The target was a protein N-acetyltransferase of the RimJ/RimL family, from Actinomycetes.

Target sequence: MSSEAVLRVVEPLRTERLVLRTLTPDDLDDVFAYAGRDDVIRYLPWPKRNRDEVAEHLARRLNTTLAADGDVIVLGIELPPSADDPSGRPRIIGDMTLVLSSVEHRQATIGWVLNPAYESKGYATEAASRVLTLAFDDLGSHRVVAELDPRNTASAALCARLGMRLEAHFVHSEIFKGEWGDLAVYAILDVEWNARNALDG

Starting nanobody, numbered sequentially along the chain: QVQLVESGGGLVQPGGSLRLSCAASGFSLDFYDTYWVRQAPGKGPEWLSHMDDLGSYIKYTDSVKGRFTISRDNAKNTLYLQMNSLKPDDTAVYYCVAQLIFTPGLKYWGQGTQVTVSS

Co-folded model of the target and the binder:
Amino acid sequence: MSSEAVLRVVEPLRTERLVLRTLTPDDLDDVFAYAGRDDVIRYLPWPKRNRDEVAEHLARRLNTTLAADGDVIVLGIELPPSADDPSGRPRIIGDMTLVLSSVEHRQATIGWVLNPAYESKGYATEAASRVLTLAFDDLGSHRVVAELDPRNTASAALCARLGMRLEAHFVHSEIFKGEWGDLAVYAILDVEWNARNALDG
Amino acid sequence: QVQLVESGGGLVQPGGSLRLSCAASGFSLDFYDTYWVRQAPGKGPEWLSHMDDLGSYIKYTDSVKGRFTISRDNAKNTLYLQMNSLKPDDTAVYYCVAQLIFTPGLKYWGQGTQVTVSS
């Protein structure tokens, strides 16, 4: 029941090309552009949502604080004006999720979703790398996990690019959208992340 | 403390009804998909129903479809299972489960409540 924060993320986080920030209700159009698509949600644990449902979920994703087991923050992946987006304005092209899985055991979980129009440009890897740094350096995680449907080969490939190890593949471990589904567990330790960063610069 | 606590189980005659409750404390159900699962003696767990965090997506296993109804009251942080037309085969320990919408793994399980359907 302690409400004392372990991490608060109130300022935007920056990468080479991206800004990771708390979503706001004004981001609805950009979020709906990917969250309302069947192909985006195929391997995610929620159903297709209409615009009003996305707005409701967006209103609940404004939390900036991790304090207790199960707490979540969601950071929009903002692409500033760029050649990859002719609109000439900043755009939310996806989101990152960071879950405080266990305070006691220093475990965190990450997730992501990207607008398909912005795939294959390294954006998801860049955003996920920044969130891993946040988890290890600021949240103090020892181990960060990504859980995914092993049929989601794009997300499995992203885990590999982040240096995450496939630790488990559970067969028919859950019912997913009315069918038996598998669960793949990828993980990386703080010492492994630090070693990668020392080699890469 | 993070907890899910089931209640409302008991002994009921075939054809009867029960309403199970599952109260969450230490976290908000607002961000969780929820499930009911049961386990009969000597058998593995059986997933009965799934409801997303908005209550807009609901799926039932065939053996309970039409007889059981899952619902939630996020203001009371409580999940419900209405069970109608109960059969002796429904005898089991019933668990509620909450899964965080941002990860696919199961997160929290209740302690279970016994439902016994017999004359």

All structures and binding effects described here, however plausible, were computed rather than measured.

The first mutant, p.Leu54Lys/p.Phe102Ile, put a positive charge in the binder's CDR2 loop and removed an aromatic ring from CDR3. The old residues had no assignable contacts, because the starting design could not be placed reliably on the target. Calculations indicated that the pair disfavored complex formation. The mutant's placement was also uncertain, leaving the decline unexplained.

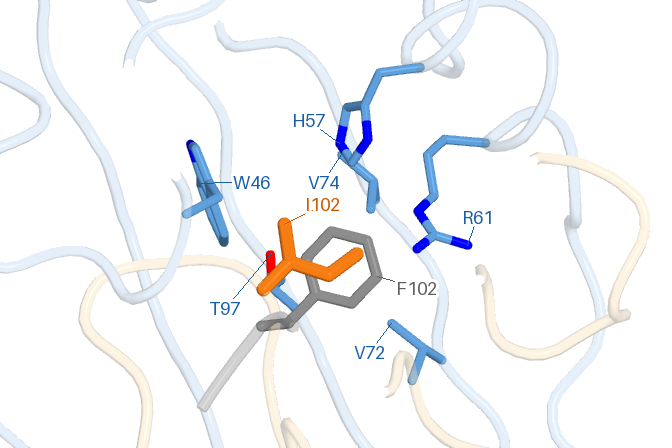
The p.Phe102Ile edit, with the old side chain in gray, the new one in orange, and target residues including Trp46, Val72 and Thr97 in blue. Throughout, dashed lines are the polar contacts of just the one model drawn; only those that persist from model to model count as bonds in the text.

In p.Asp52Tyr/p.Asp53Arg/p.Tyr57Asp/p.Phe102Ser, the charges of CDR2 were rearranged and position 102 became small and polar. The original partners were again unknown. This mutant was predicted to bind more loosely than the parent sequence. No dependable pose emerged to show which edit was responsible.

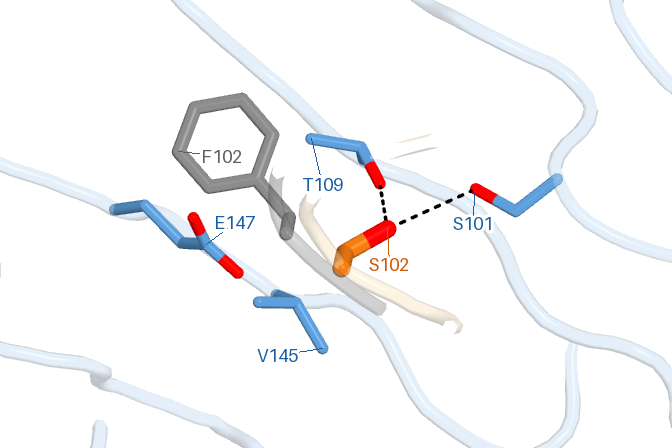
The p.Phe102Ser edit with target Ser101, Thr109, Val145 and Glu147, the old binder laid onto the new pose.

The mutant p.Asp53Ser/p.Leu54Ser placed serines at two adjacent CDR2 positions whose contacts were still undefined. Applied to the parent sequence, it disfavored predicted binding. A charge and a hydrophobic side chain had been removed together, but the model was too uncertain to supply a structural reason.

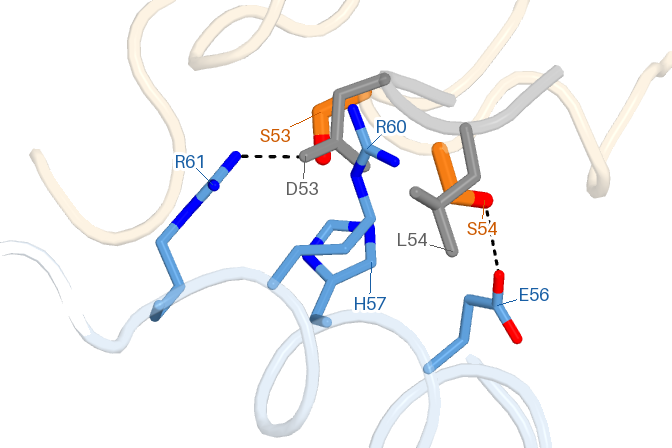
The p.Asp53Ser/p.Leu54Ser edits with target Glu56, His57, Arg60 and Arg61, the old binder laid onto the new pose.

Next, p.Phe31Tyr/p.Phe102Tyr added hydroxyl groups to rings in CDR1 and CDR3, neither with established partners. The calculations found the pair roughly neutral toward complex formation, and it was not kept. It did yield a defined pose, in which binder Tyr31 hydrogen-bonded to the backbone of target Arg60. Binder Tyr102 lay against target Trp46, Val72, Val74 and Thr97 and hydrogen-bonded to Arg61. Why these contacts brought no advantage was unclear.

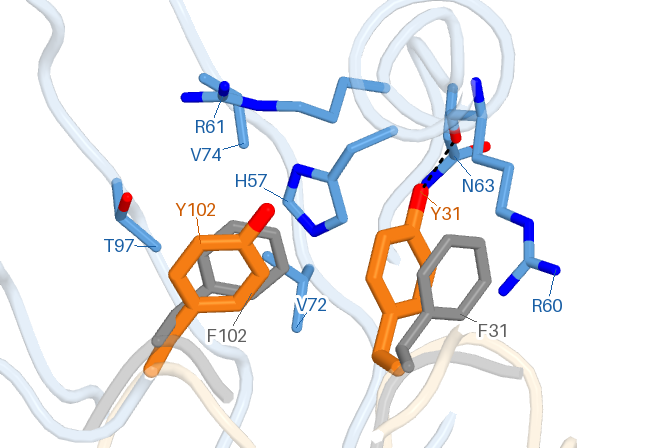
The p.Phe31Tyr/p.Phe102Tyr edits with target Arg60, Arg61, Val72, Val74 and Thr97.

In CDR3, p.Thr103Gln/p.Gly105Ser lengthened one polar side chain and replaced a glycine, both without known contacts in the starting design. The mutant was predicted to bind far more tightly and became the parent sequence. Binder Gln103 hydrogen-bonded to target Ser101 and Thr109 and rested against Thr109 and Glu147. Binder Ser105 engaged target Glu147 through both backbone and side-chain hydrogen bonds. These polar groups probably anchored the loop to the target's strands, and losing glycine may have reduced its flexibility, although neither edit was tested alone.

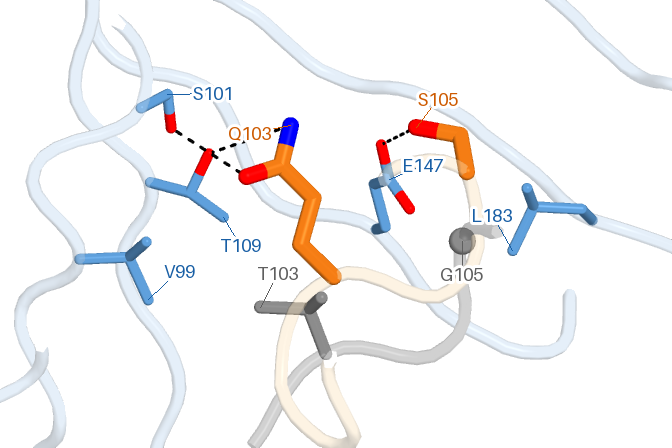
The p.Thr103Gln/p.Gly105Ser edits with target Ser101, Thr109 and Glu147.

The mutant p.Phe31Asn/p.Asp53Asn introduced two amides. Binder Phe31 had leaned on target Arg61 and Val72. Binder Asp53 had formed a salt bridge with target Arg49, packed against and hydrogen-bonded to His57, and made a backbone hydrogen bond to Arg60. Applied to the parent sequence, the edits strongly disfavored modelled binding. Both asparagines only grazed the target, and binder Tyr32, Leu54 and Leu100 lost contacts with target Gly70, Glu53 and Val72, respectively. Removing hydrophobic bulk and a charge together apparently loosened the surrounding interface.

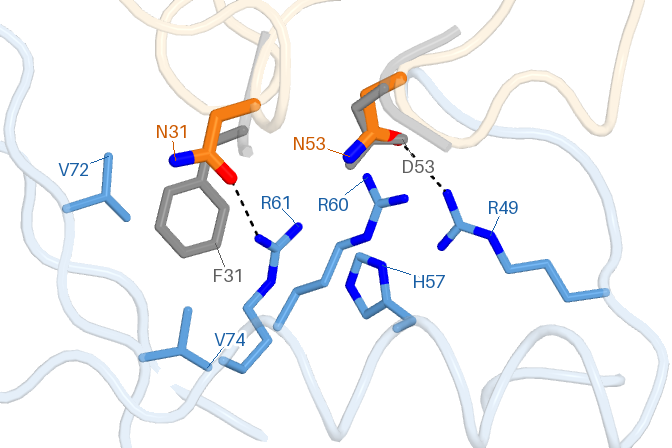
The p.Phe31Asn/p.Asp53Asn edits with target Arg49, His57, Arg60, Arg61 and Val72.

With p.Tyr32Thr/p.Leu54Glu, a CDR1 side chain shrank and a CDR2 side chain became acidic. Binder Tyr32 had hydrogen-bonded to the backbone of target Gly70, while binder Leu54 had nestled among target Arg49 and the helical residues Glu53, Glu56, His57 and Arg60. Calculations indicated that the pair greatly disfavored complex formation. No reliable pose remained. Placing a carboxylate beside two target glutamates plausibly caused repulsion, though the tyrosine's loss could have contributed.

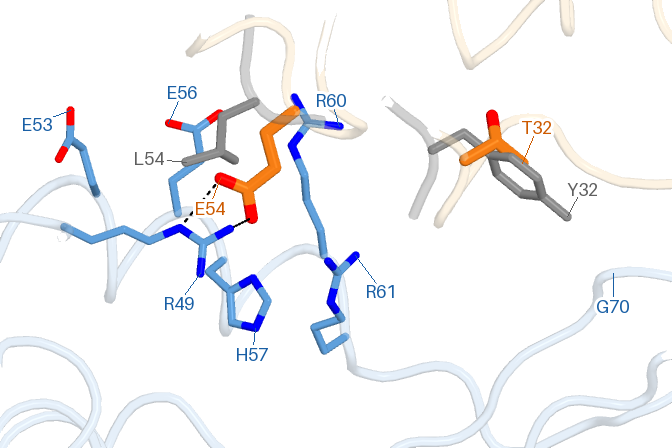
The p.Tyr32Thr/p.Leu54Glu edits with target Glu53, Glu56, His57, Arg60 and Gly70.

The edits p.Asp52Trp/p.Pro104His replaced a CDR2 aspartate that had paired with target Arg49 and a CDR3 proline that had rested on target Glu147. The mutant was expected to bind far more loosely than the parent sequence. It could no longer be positioned with confidence. Exchanging a salt bridge for a bulky indole was a possible cause, but could not be separated from the change at position 104.

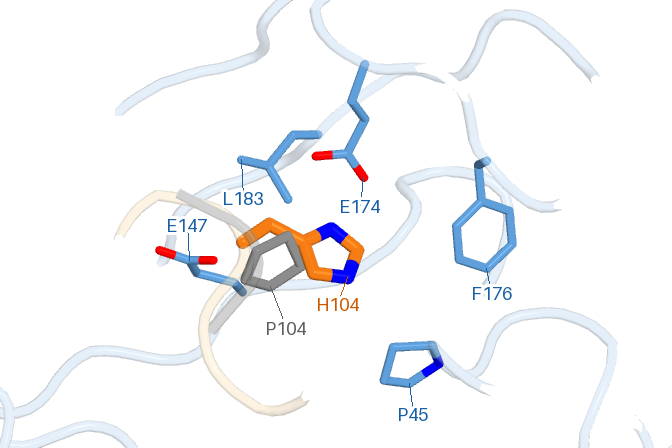
The p.Pro104His edit with target Pro45, Glu147, Glu174 and Leu183.

The mutant p.Phe31Trp/p.Tyr57Phe/p.Ile101Thr/p.Lys107His involved all three loops. Binder Phe31 had contacted target Arg61 and Val72, while binder Tyr57 and Ile101 had touched target Pro47 and Trp46, respectively. Binder Lys107 had formed a salt bridge with target Glu174. Applied to the parent sequence, the set disfavored predicted binding.

Binder Trp31 additionally reached target Val74, binder Phe57 stayed on target Pro47, and binder Asp30 gained a salt bridge to target Arg60. However, binder Thr101 shifted to target Pro45, binder His107 found no stable partner, and binder Asp53 stopped packing against target His57. The losses presumably outweighed the gains.

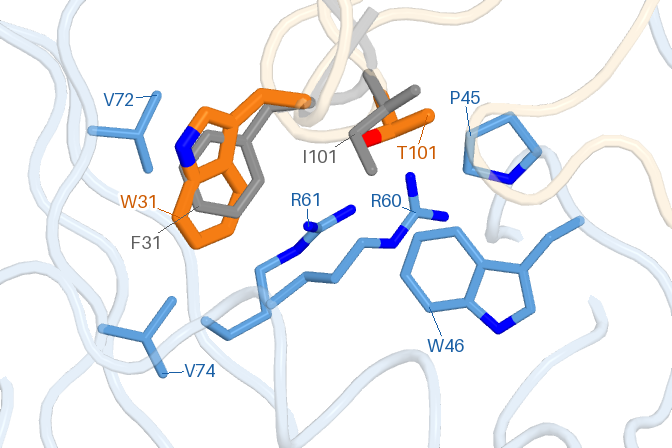
The p.Phe31Trp/p.Ile101Thr edits with target Pro45, Trp46, Arg61, Val72 and Val74.

Next came p.Tyr57Trp/p.Leu100His/p.Phe102Tyr/p.Leu106Arg. Binder Tyr57 had lain on target Pro47. In CDR3, Leu100 had contacted target Val72 and Val99, Phe102 had sat against target Trp46, Val72 and Thr97, and Leu106 had scarcely reached target Gly70. Calculations indicated that the combination strongly favored complex formation, and it became the parent sequence.

Binder Trp57 remained on target Pro47. Binder His100 packed against target Gly70 and Val99 and hydrogen-bonded to the Gly70 backbone, while binder Arg106 lay against target Gly70 and Ser101 and bonded to the Ser101 backbone. Binder Tyr102 kept the ring's contacts and added packing and a hydrogen bond with target Arg61. These gains apparently outweighed the loss of binder Tyr32's bond to target Gly70 and binder Asp53's contacts with target His57. No single edit could be credited, and p.Phe102Tyr had earlier belonged to a neutral pair.

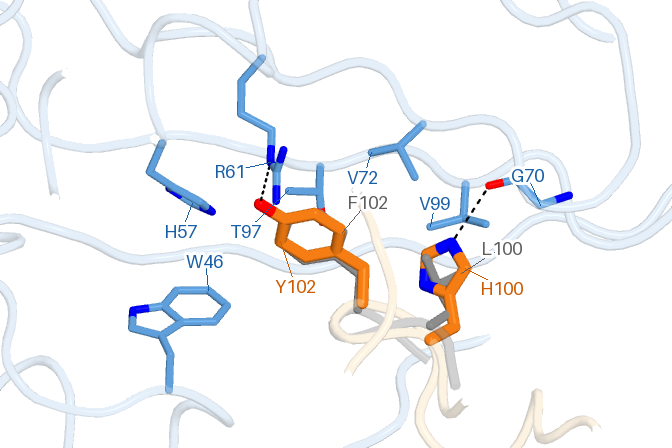
The p.Leu100His/p.Phe102Tyr edits with target Trp46, Arg61, Gly70, Val72 and Val99.

The mutant p.Gln99Pro/p.Tyr102Arg altered CDR3 again. Binder Gln99 had hydrogen-bonded to target Glu174, and binder Tyr102 had fitted among target Trp46, Arg61, Val72 and Thr97, bonding to Arg61. Binding was predicted to be looser than for the parent sequence. Binder Pro99 made no lasting contact, and binder Ile101 left target Trp46. Binder Arg102 still touched target Trp46 and Thr97, gaining a hydrogen bond to Thr97 and a salt bridge to Asp95, but lost Arg61 and Val72. The new ion pair seemingly could not repay the combined losses.

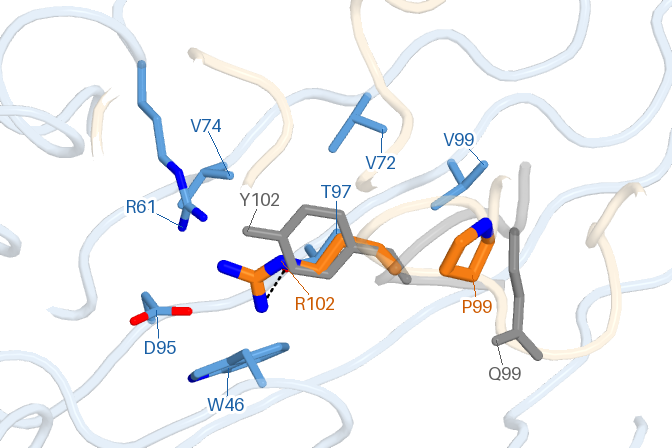
The p.Gln99Pro/p.Tyr102Arg edits with target Trp46, Arg61, Val72, Asp95 and Thr97.

In CDR2, p.Ser56Asn/p.Trp57Val replaced a serine that had brushed target Glu53 and the tryptophan on target Pro47. Applied to the parent sequence, the pair was about neutral for computed binding and was not retained. Binder Asn56 remained marginal and Val57 had no steady contact, but binder Ile58 now packed against target Pro47. This neighbor may have compensated for the missing ring.

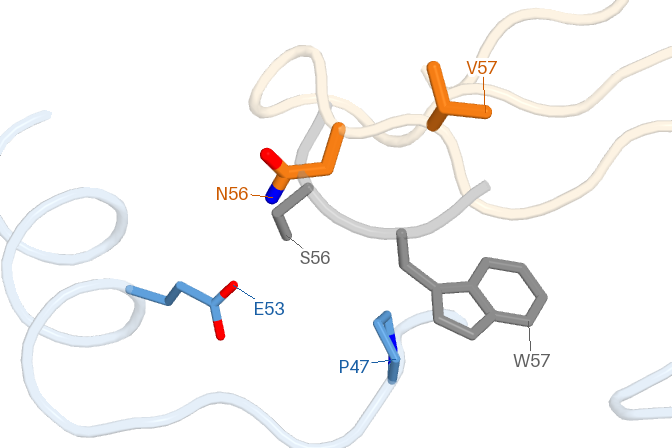
The p.Ser56Asn/p.Trp57Val edits with target Pro47 and Glu53.

The mutant p.Asp53Ser/p.Ser105Thr removed a charge and added a methyl group. Binder Asp53 had by now formed salt bridges with target Arg49 and Arg61, and binder Ser105 had hydrogen-bonded to target Glu147. The calculations suggested little effect on complex formation, so the parent sequence stood.

Binder Ser53 kept a backbone bond to target Arg60, and binder Asp30 gained one. Binder Thr105 preserved the bonds to target Glu147 and added packing, while binder Phe31 and Tyr102 lost their hold on target Arg61. Either the gains offset the losses or the charge at 53 mattered little, hinting that position 31 had contributed to the earlier decline with two asparagines.

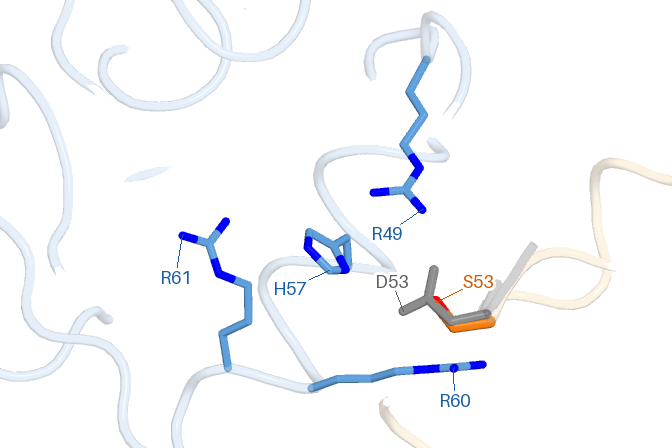
The p.Asp53Ser edit with target Arg49, His57, Arg60 and Arg61.

In CDR1, p.Phe31Leu/p.Asp33Asn replaced the ring lying against target Arg61 and Val72 and an aspartate that had only skimmed target Pro45. This mutant was predicted to bind more tightly and became the parent sequence. Binder Leu31 retained only target Val72, and binder Asn33 hydrogen-bonded to the backbone of target Pro45. Binder Asp30 gained a backbone bond to target Arg61, and binder Tyr102 a hydrogen bond to target His57. Unlike a carboxylate, an amide can donate a hydrogen bond to a backbone carbonyl, and the smaller leucine may have let its neighbors settle. Either effect could have helped.

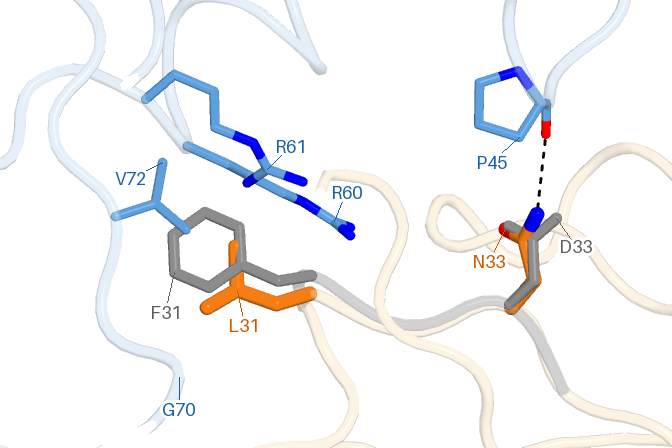
The p.Phe31Leu/p.Asp33Asn edits with target Pro45, Arg61 and Val72.

The edits p.Pro104Tyr/p.Ser105Thr enlarged adjacent CDR3 residues. Binder Pro104 had rested on target Glu147 and Leu183, and binder Ser105 had bonded to that same glutamate. Applied to the parent sequence, the pair left predicted binding essentially unchanged and was not carried forward. Both positions kept their contacts. Binder Tyr104 also reached target Pro45 and made a backbone bond to Glu147, against which binder Thr105 now packed. Binder Gln103 and Arg106 gained packing with target Ser101 and Asp69, respectively. Losing proline's rigidity may have cancelled these additions.

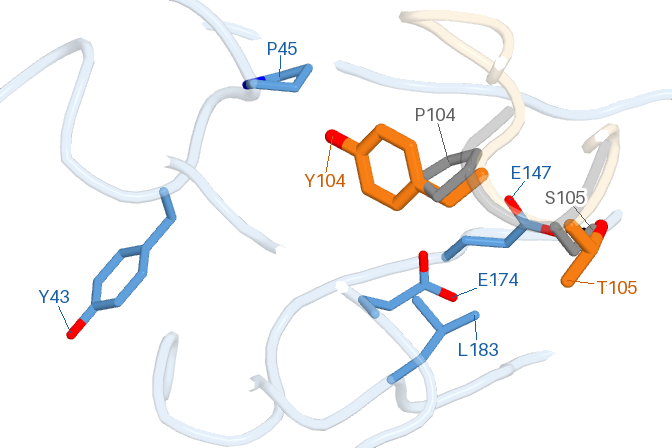
The p.Pro104Tyr/p.Ser105Thr edits with target Pro45, Glu147 and Leu183.

The mutant p.Ser28Thr/p.Asp30Ile changed CDR1, where Ser28 had lacked a persistent partner and Asp30 had bonded through its backbone to target Arg61. Calculations indicated that it was approximately neutral toward complex formation, and the parent sequence was kept. Binder Thr28 remained unengaged, while binder Ile30 lay against target Arg60, perhaps an even exchange for the lost hydrogen bond.

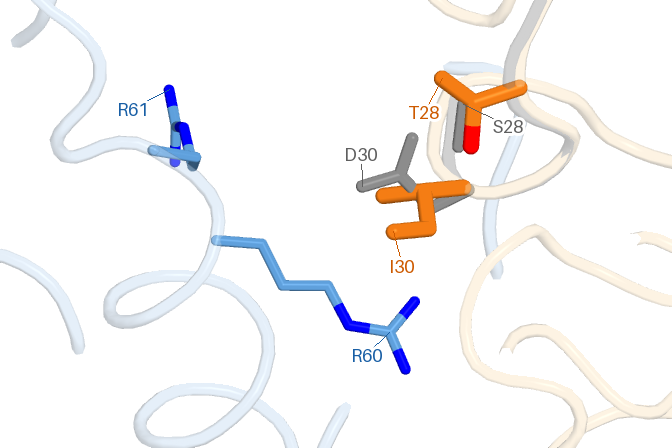
The p.Ser28Thr/p.Asp30Ile edits with target Arg60 and Arg61.

The best design overall carried p.Phe31Leu/p.Asp33Asn/p.Tyr57Trp/p.Leu100His/p.Phe102Tyr/p.Thr103Gln/p.Gly105Ser/p.Leu106Arg. It had a confidently modelled interface and was predicted to bind far better than the starting nanobody.

Final sequence: QVQLVESGGGLVQPGGSLRLSCAASGFSLDLYNTYWVRQAPGKGPEWLSHMDDLGSWIKYTDSVKGRFTISRDNAKNTLYLQMNSLKPDDTAVYYCVAQHIYQPSRKYWGQGTQVTVSS

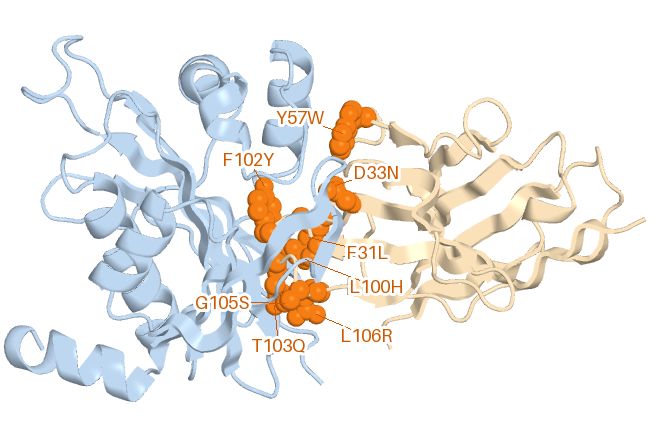
The final complex, with the target in pale blue, the binder in pale orange, and side chains that differ from the start as orange spheres.

For this target, the predictions favored a CDR3 that combined aromatic packing with hydrogen bonds. Binder Tyr102 covered target Trp46, Val72 and Thr97, supported by hydrophobic Ile101. Binder Gln103 and a small hydroxyl-bearing residue at 105 matched the polar strand surface of target Ser101, Thr109 and Glu147. Binder His100 and Arg106 bonded to the target's backbone, and binder Gln99 to target Glu174.

In the other loops, the favored binder had leucine at 31 against target Val72, an amide at 33 for the backbone of target Pro45, aspartate at 52 facing target Arg49, and leucine at 54 against the target helix. Framework Trp47 added packing with target Ile175. Binder positions 28, 30, 53, 56, 57 and 104 tolerated certain replacements without predicted gain.

Because the edits always came in groups, the warnings remained inferences. The predictions argued against asparagine at binder position 31, bulky aromatics at 52, charged or small polar residues at 54, and nonaromatic residues at 102. They also discouraged giving up the contacts of binder Gln99, Ile101 or Lys107, even when a new salt bridge appeared elsewhere.